The target is a HEAT repeat domain-containing protein from Deinococcus.

Target sequence: MSEAVRAQLDAINWRLYETAYGSAEAVPDQLFDLLTGSSEVQLAAAHQLWCALCHQHAYLSSAAAAALPFLLRAIQGPEAAVREAVLNILSGFAYHSVPPRTGEQPSWVTEIRRVLLQCQSEFEIIAQQETGESQEWASQILEELNTTSRYRSLF

Starting minibinder sequence: KERIIRMFIRLSRYGAEHVNTEEDYEEYMEVVRIILEKYKEEDGFTDEEAAELEKIAKSLVEN

The two are predicted to dock like this:
């Protein structure tokens, strides 16, 4: 398990991506900790990724696109608190993936939305079967995936 | 809009839990202001609604 995760992370050239704090070179270690660590290590990694990948929901950084498959794996793990924290991250991805009414999105944002839409049934299962924050974040993700476009104030 | 407000409060609670230093607080509040500007630009929030949400976010750290 851990060897496969490390190999998958090493296959990505993280130097090509950005976080809210600059280079994405720290992201693979954060994702490794998220997938393989003890609960406390996983929760700390989730917070670091929440800051680095979506800057506390303020915007997305390009490392988000590369990290997304690993985040989706993390929600399948046994720890409910970790699932809650990662769904928080993913709800930020979902919010910022909604296309603008005018203009275009970067292709890596469009890819994030495409991948999230492919996982819609998984979020539906979580919203139906989980309680508390996991249910709320999954429901939020579904609402954003059901939003066709977002517009700026007309005036 | 009600759903966005609930998301914002949930999000702010999580962020506030991790504010331990003055630098953390400054980053937290800067992010709050960025998010609220997006809500005004993209989700139809008024200046008054954004100001109320900012006060809520600030109060979460002070308690």
């Amino acid at each position: 398990m851990s060897e496969a995760v490390r190999a998958q992370l090493d296959a990505i050239n993280w130097r090509l991506y950005e976080t809210a704090y600059g280079s994405a070179e720290a992201v693979p270690d954060q994702l490794f900790d998220l997938l393989t660590g003890s609960s406390e290590v996983q929760l700390a990694a989730a917070h670091q990724l929440w800051c680095a990948l979506c800057h506390q929901h303020a915007y997305l950084s390009s490392a988000a696109a590369a990290a997304l498959p690993f985040l989706l794996r993390a929600i399948q793990g046994p720890e409910a608190a970790v699932r809650e924290a990662v769904l928080n991250i993913l709800s930020g991805f979902a919010y910022h993936s909604v296309p603008p009414r005018t203009g275009e999105q970067p292709s890596w944002v469009t890819e994030i939305r495409r991948v999230l839409l492919q996982c819609q049934s998984e979020f539906e299962i979580i919203a139906q079967q989980e309680t508390g924050e996991s249910q709320e974040w999954a429901s939020q993700i579904l609402e954003e995936l059901n939003t066709t476009s977002r517009y700026r104030s007309l005036f | 809009k009600e759903r966005i407000i609930r998301m914002f409060i949930r999000l702010s609670r999580y962020g506030a839990e991790h504010v331990n230093t003055e630098e953390d607080y400054e980053e937290y509040m800067e992010v709050v202001r960025i998010i609220l500007e997006k809500y005004k630009e993209e989700d139809g929030f008024t200046d008054e609604e954004a100001a109320e949400l900012e006060k809520i976010a600030k109060s979460l750290v002070e308690n």

Every structure here is a computational prediction, and every outcome is calculated from the modelled interface rather than measured.

The first variant, K38S, ranks worse than the starting design, which remains the incumbent, the design on which each new variant is built. On the binder's second helix, K38 rests against target H96. Serine trades that contact for a hydrogen bond to target Y95, apparently a poor exchange, and binder R3 also loses its packing against target E143.

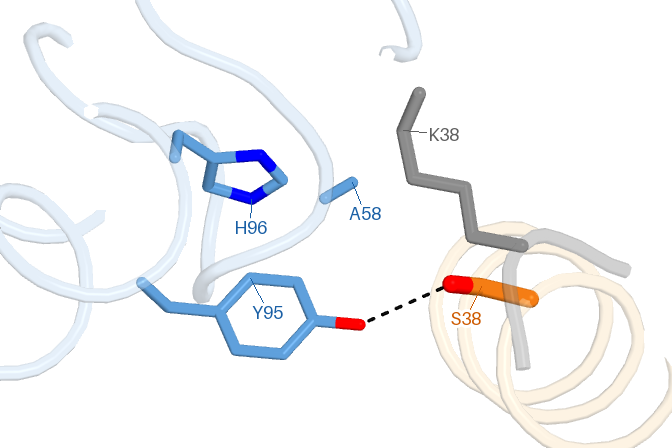
K38S near target A58, Y95 and H96, with the old side chain in gray, the new one in orange and target residues in blue. Each close-up shows one of several predicted models, with close polar atoms joined by dashes; a bond that most other predictions lack is treated as absent in the text.

Y14R, on the first helix, ranks far worse. The tyrosine lies against target H47 and W50. Arginine keeps W50 but leaves H47, reaching target N88 and forming a salt bridge with target E133. Binder R10 loses its own bridge to E133, so the new charge pair may merely replace an existing one.

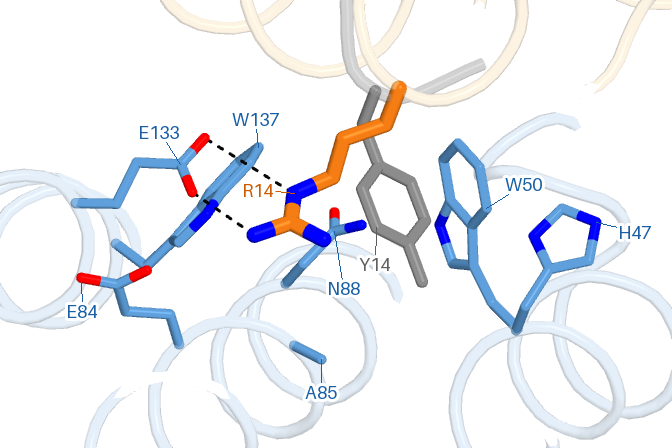
Y14R among target H47, W50, N88 and E133.

K40E is predicted to weaken binding greatly. Neither side chain makes lasting contact with the target, although binder I34 comes away from target A58. The contacts do not explain why this charge reversal on the second helix costs so much.

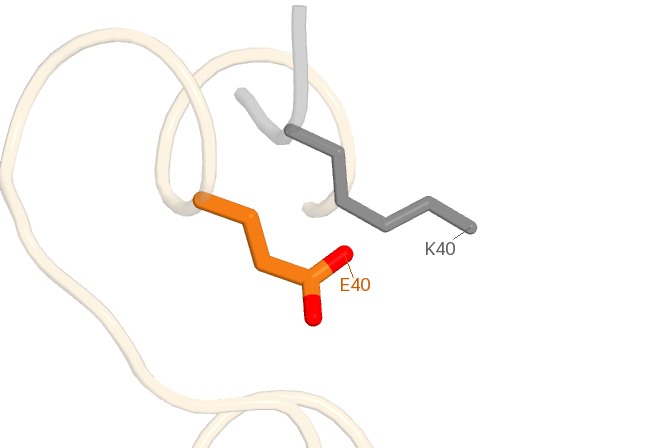
K40E, with no target residue close enough to draw.

E27D underperforms in silico. From the second helix, E27 hydrogen-bonds to target Y21 and nestles against both Y21 and H55. Aspartate, with the same charge but one carbon fewer, only grazes target Q56, which suggests that reach matters. Binder L11 and I34 also lose touch with target W50 and A58, respectively.

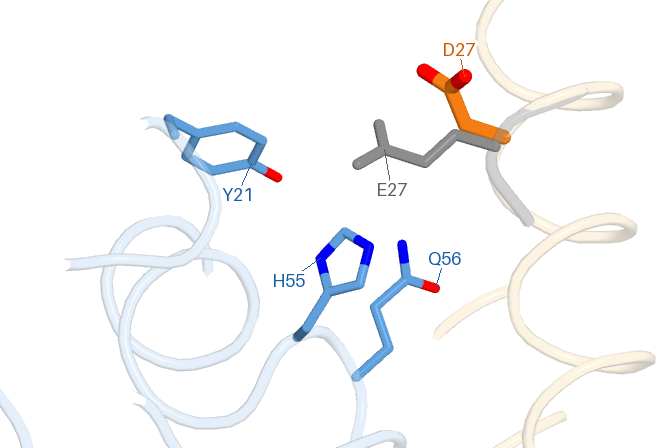
E27D beside target Y21, H55 and Q56.

The double mutation R3L+I35L is expected to reduce affinity. On the first helix, L3 still touches target E143 but cannot make arginine's salt bridges to E143 and E144. On the second, I35's snug fit against target H57 gives way to glancing contacts. Either change could account for the result.

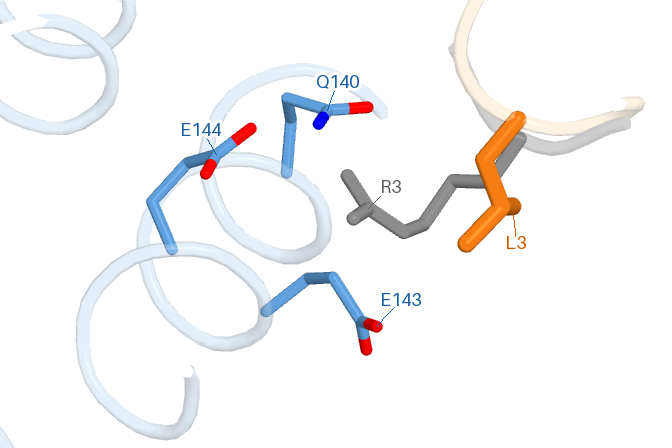
R3L with target Q140, E143 and E144.

E27Q ranks worse than the incumbent. Glutamine has glutamate's length without its charge, yet it behaves like aspartate, letting go of target Y21 and H55 and only brushing Q56. The same neighboring contacts disappear too. The position seems to need length and a carboxylate together.

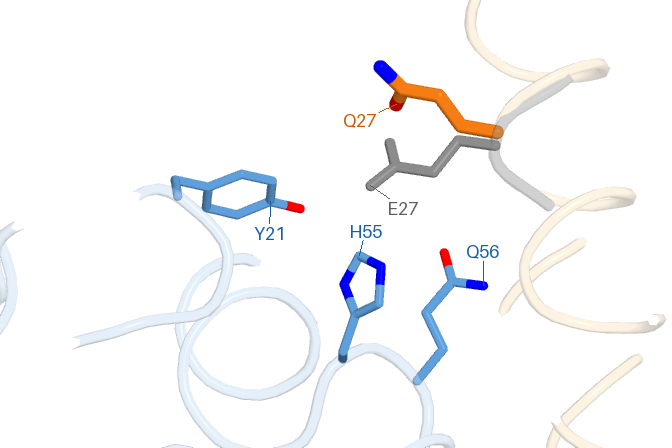
E27Q alongside target Y21, H55 and Q56.

Y14N underperforms by a wide margin in silico. The small amide still reaches target W50 but not H47, while binder L11 loses W50 and binder R10 loses its salt bridge to target E133. Asparagine probably offers too little surface to replace a ring that spans neighboring aromatic side chains.

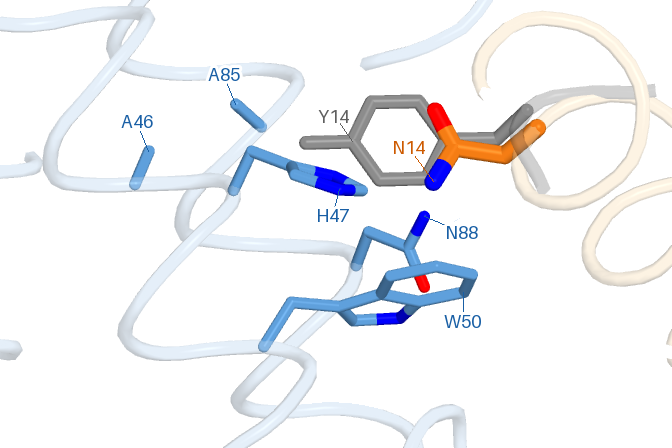
Y14N near target H47, W50 and N88.

Y14T+E27N ranks far worse. Threonine touches target W50 and hydrogen-bonds to N88 but gives up H47. N27 loses glutamate's hold on target Y21 and H55 and finds no stable replacement. Both positions have already proved sensitive, and this pairing cannot divide the cost between them.

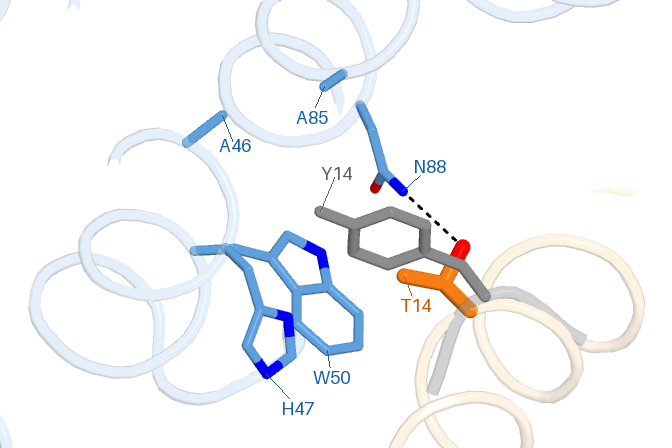
Y14T with target H47, W50 and N88.

I4M is predicted to weaken binding. I4, on the first helix, has no consistent partner on the target, and the longer methionine only skims target Y95. Elsewhere, binder D43 gains a backbone hydrogen bond with target R152. These contacts offer no clear reason for the decline.

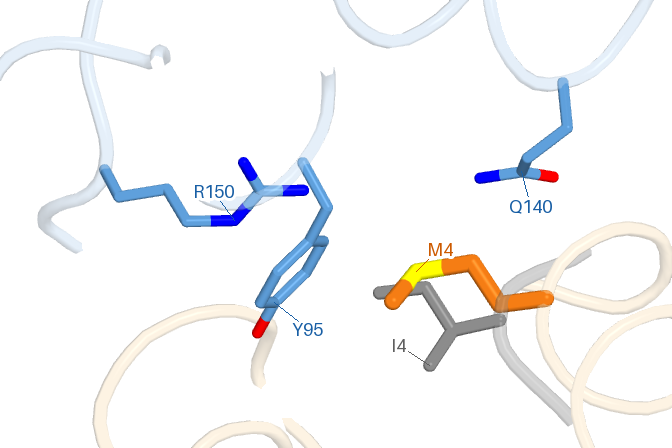
I4M near target Y95, Q140 and R150.

With Y14L, affinity is expected to fall sharply. Leucine keeps the contact with target W50 but loses H47, and binder V31 separates from target Q56. Hydrophobicity alone appears insufficient here, perhaps because a branched side chain lacks the reach and flat face of tyrosine.

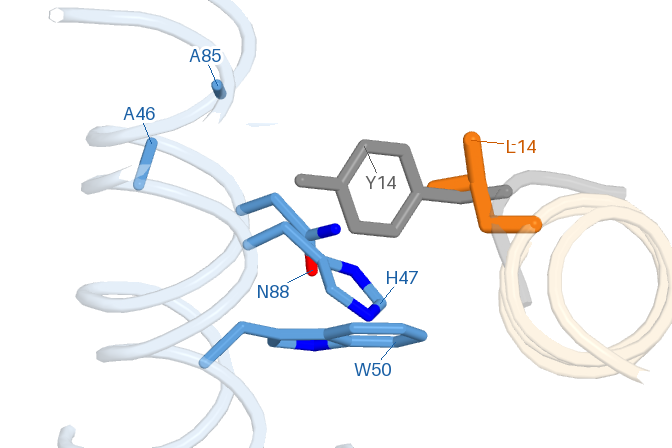
Y14L beside target H47, W50 and N88.

L11I+V31A outperforms the starting design in silico and becomes the incumbent. On the first helix, I11 keeps leucine's contacts with target H57 and W137 but drops W50. On the second, A31 keeps valine's contact with target Q56 but drops H55. Reshaping these side chains may let the helices settle more comfortably, but lost contacts alone do not explain the gain, and neither mutation can take sole credit.

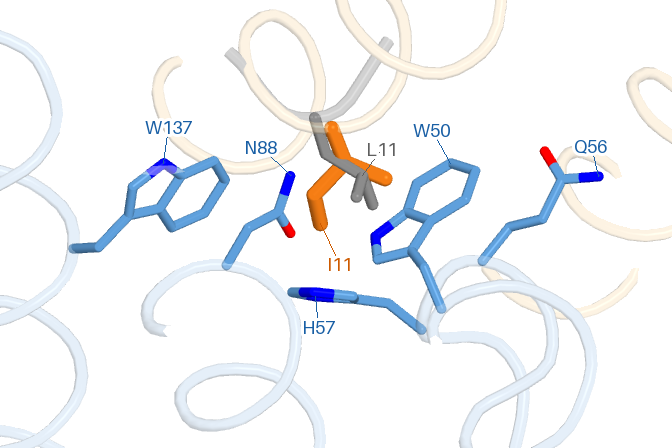
L11I among target W50, H57 and W137.

On this new background, I35A ranks about the same and is not kept. Isoleucine fits against target H57 and A58, which alanine hardly reaches. Its neighbors may compensate, since binder I34 now meets target Y59 and binder K38 meets target Y95.

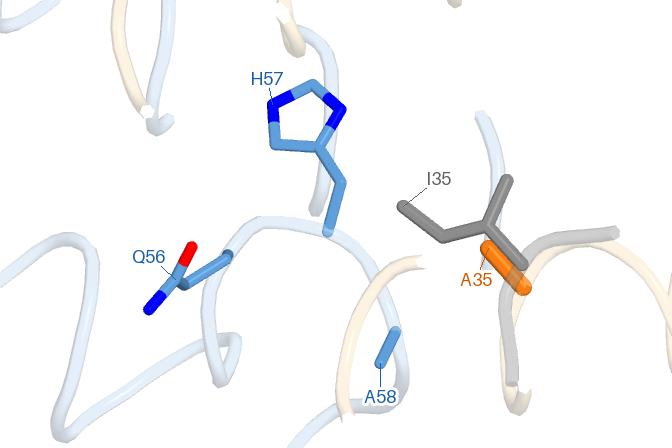
I35A next to target Q56, H57 and A58.

Y14E ranks worse. Like tyrosine, glutamate contacts both target H47 and W50, and it adds a hydrogen bond to H47. The earlier replacements all lost H47 and suffered larger penalties, so retaining it may soften the loss of the ring, although those variants were built on a different incumbent.

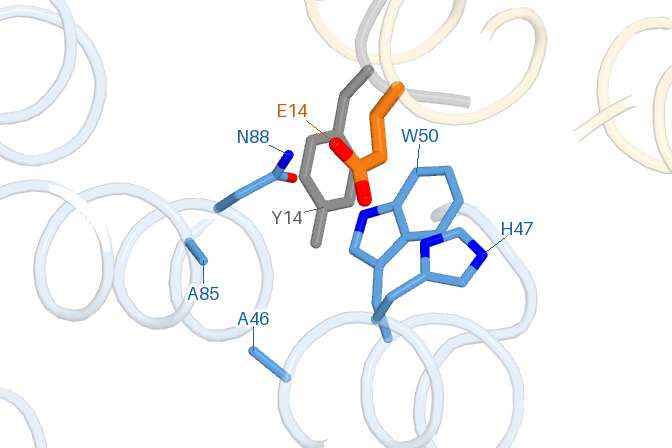
Y14E near target H47, W50 and N88.

Y28P underperforms severely in silico. Y28 makes only a fleeting contact with target Q56, and the proline variant cannot be placed reliably on the target, so its contacts are unknown. Proline lacks the backbone amide hydrogen that helices depend on and plausibly disrupts the binder's second helix.

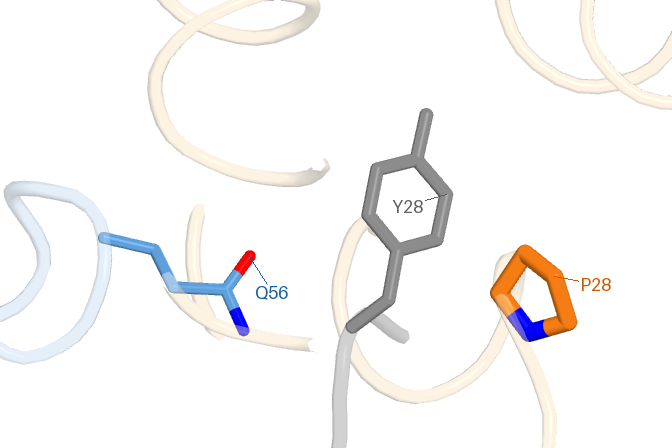
Y28P laid onto the earlier design's pose, near target Q56.

E42N is predicted to strengthen binding and is carried forward. Toward the end of the second helix, glutamate only grazes target R150 and Y151. Asparagine hydrogen-bonds to the backbone of target R152 and leans against L154. Binder K38 also gains a hydrogen bond to the L154 backbone, and binder D43 forms a salt bridge with target R150. An amide can both donate and accept hydrogen bonds, which may suit the accessible backbone of the target's C-terminal tail.

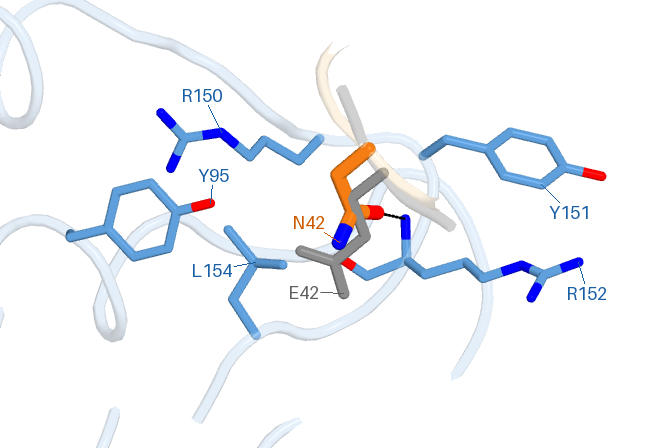
E42N with target R150, Y151, R152 and L154.

I11L+K38F ranks worse than this new incumbent. Restoring leucine keeps target H57 but loses W137. Phenylalanine lies against target Y95 and H96 but forfeits lysine's hydrogen bonds to the backbone of target A58, L154 and F155. Losing that polar network is a plausible cause, though the two mutations are not tested separately.

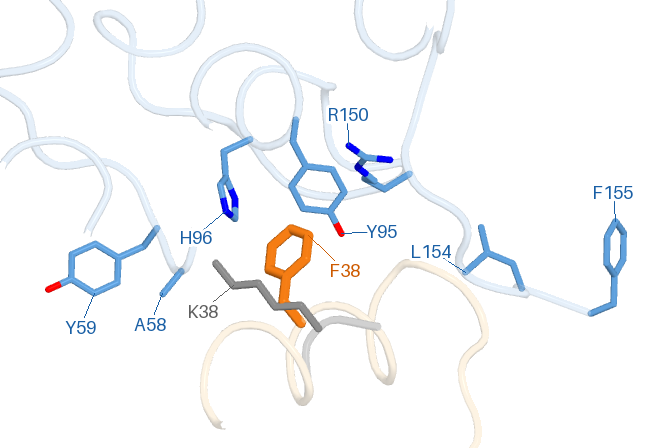
K38F among target A58, Y95, H96, L154 and F155.

I11S leaves predicted binding essentially unchanged, so isoleucine stays. Serine gives up target W137 but remains against H57 and adds a hydrogen bond to it. Binder M7 also picks up contact with that histidine as binder I35 loses it. The polar interaction may offset the lost hydrophobic surface.

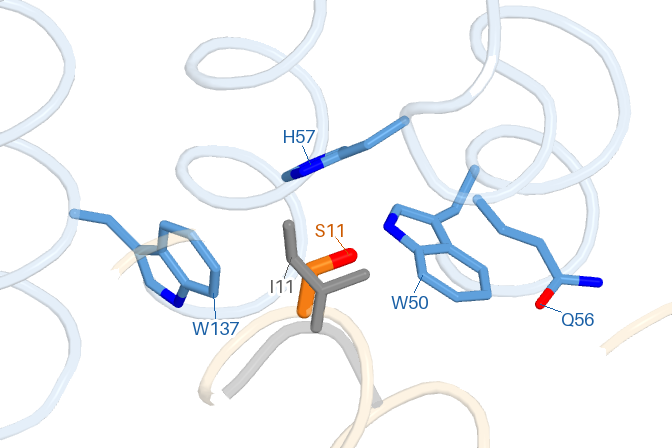
I11S beside target W50, Q56, H57 and W137.

D43E is expected to enhance affinity, and the variant takes over as incumbent. Glutamate preserves aspartate's hydrogen bond to target Y95 and salt bridge to R150, and now also rests against Y95. Next door, binder N42 gains contact with target R150 and R152 and a hydrogen bond to the Y151 backbone. The extra carbon seems to let this part of the second helix fit the tail more closely.

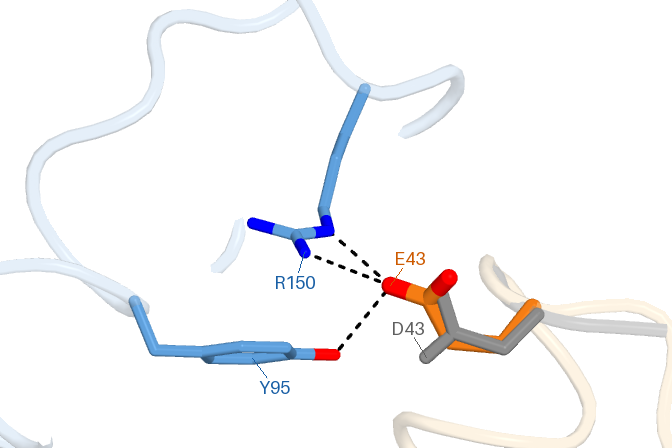
D43E with target Y95 and R150.

The best design overall carries L11I+V31A+E42N+D43E. It ranks far better than the start, and its interface is predicted with confidence.

Final sequence: KERIIRMFIRISRYGAEHVNTEEDYEEYMEAVRIILEKYKENEGFTDEEAAELEKIAKSLVEN

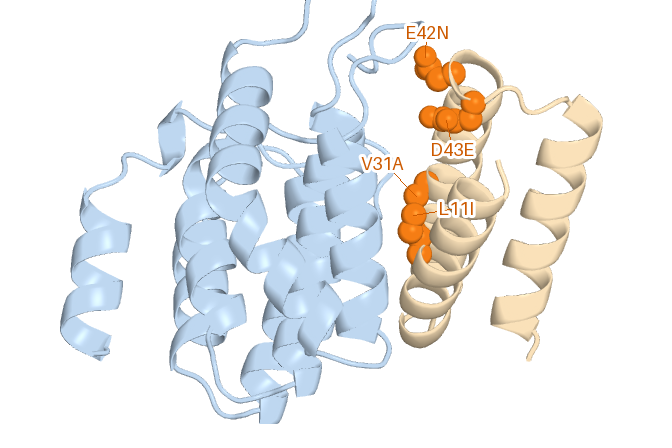
The final complex, with the target in pale blue, the binder in pale orange and side chains that differ from the start as orange spheres.

Against this target, the predictions favor a first helix that combines positive charge with an aromatic anchor. Binder R3 pairs with target E143 and E144, binder R10 with target E133 and E136, and binder M7 lies against target Y95 and Q140. Tyrosine at position 14, spanning target H47 and W50, ranks above every replacement tried. Position 11 accepts either isoleucine or serine against target H57.

On the second helix, the predictions favor glutamate at 27 to reach target Y21 and H55, and alanine at 31, at least when introduced with I11. Position 35 tolerates trimming to alanine. Around the target's Y95 and tail, they prefer lysine at 38 and asparagine at 42 for hydrogen bonds to the backbone, and glutamate at 43 to engage both Y95 and R150. The changes to avoid are replacing Y14, shortening or neutralizing E27, reversing the charge at 40 and putting proline into the helix at 28.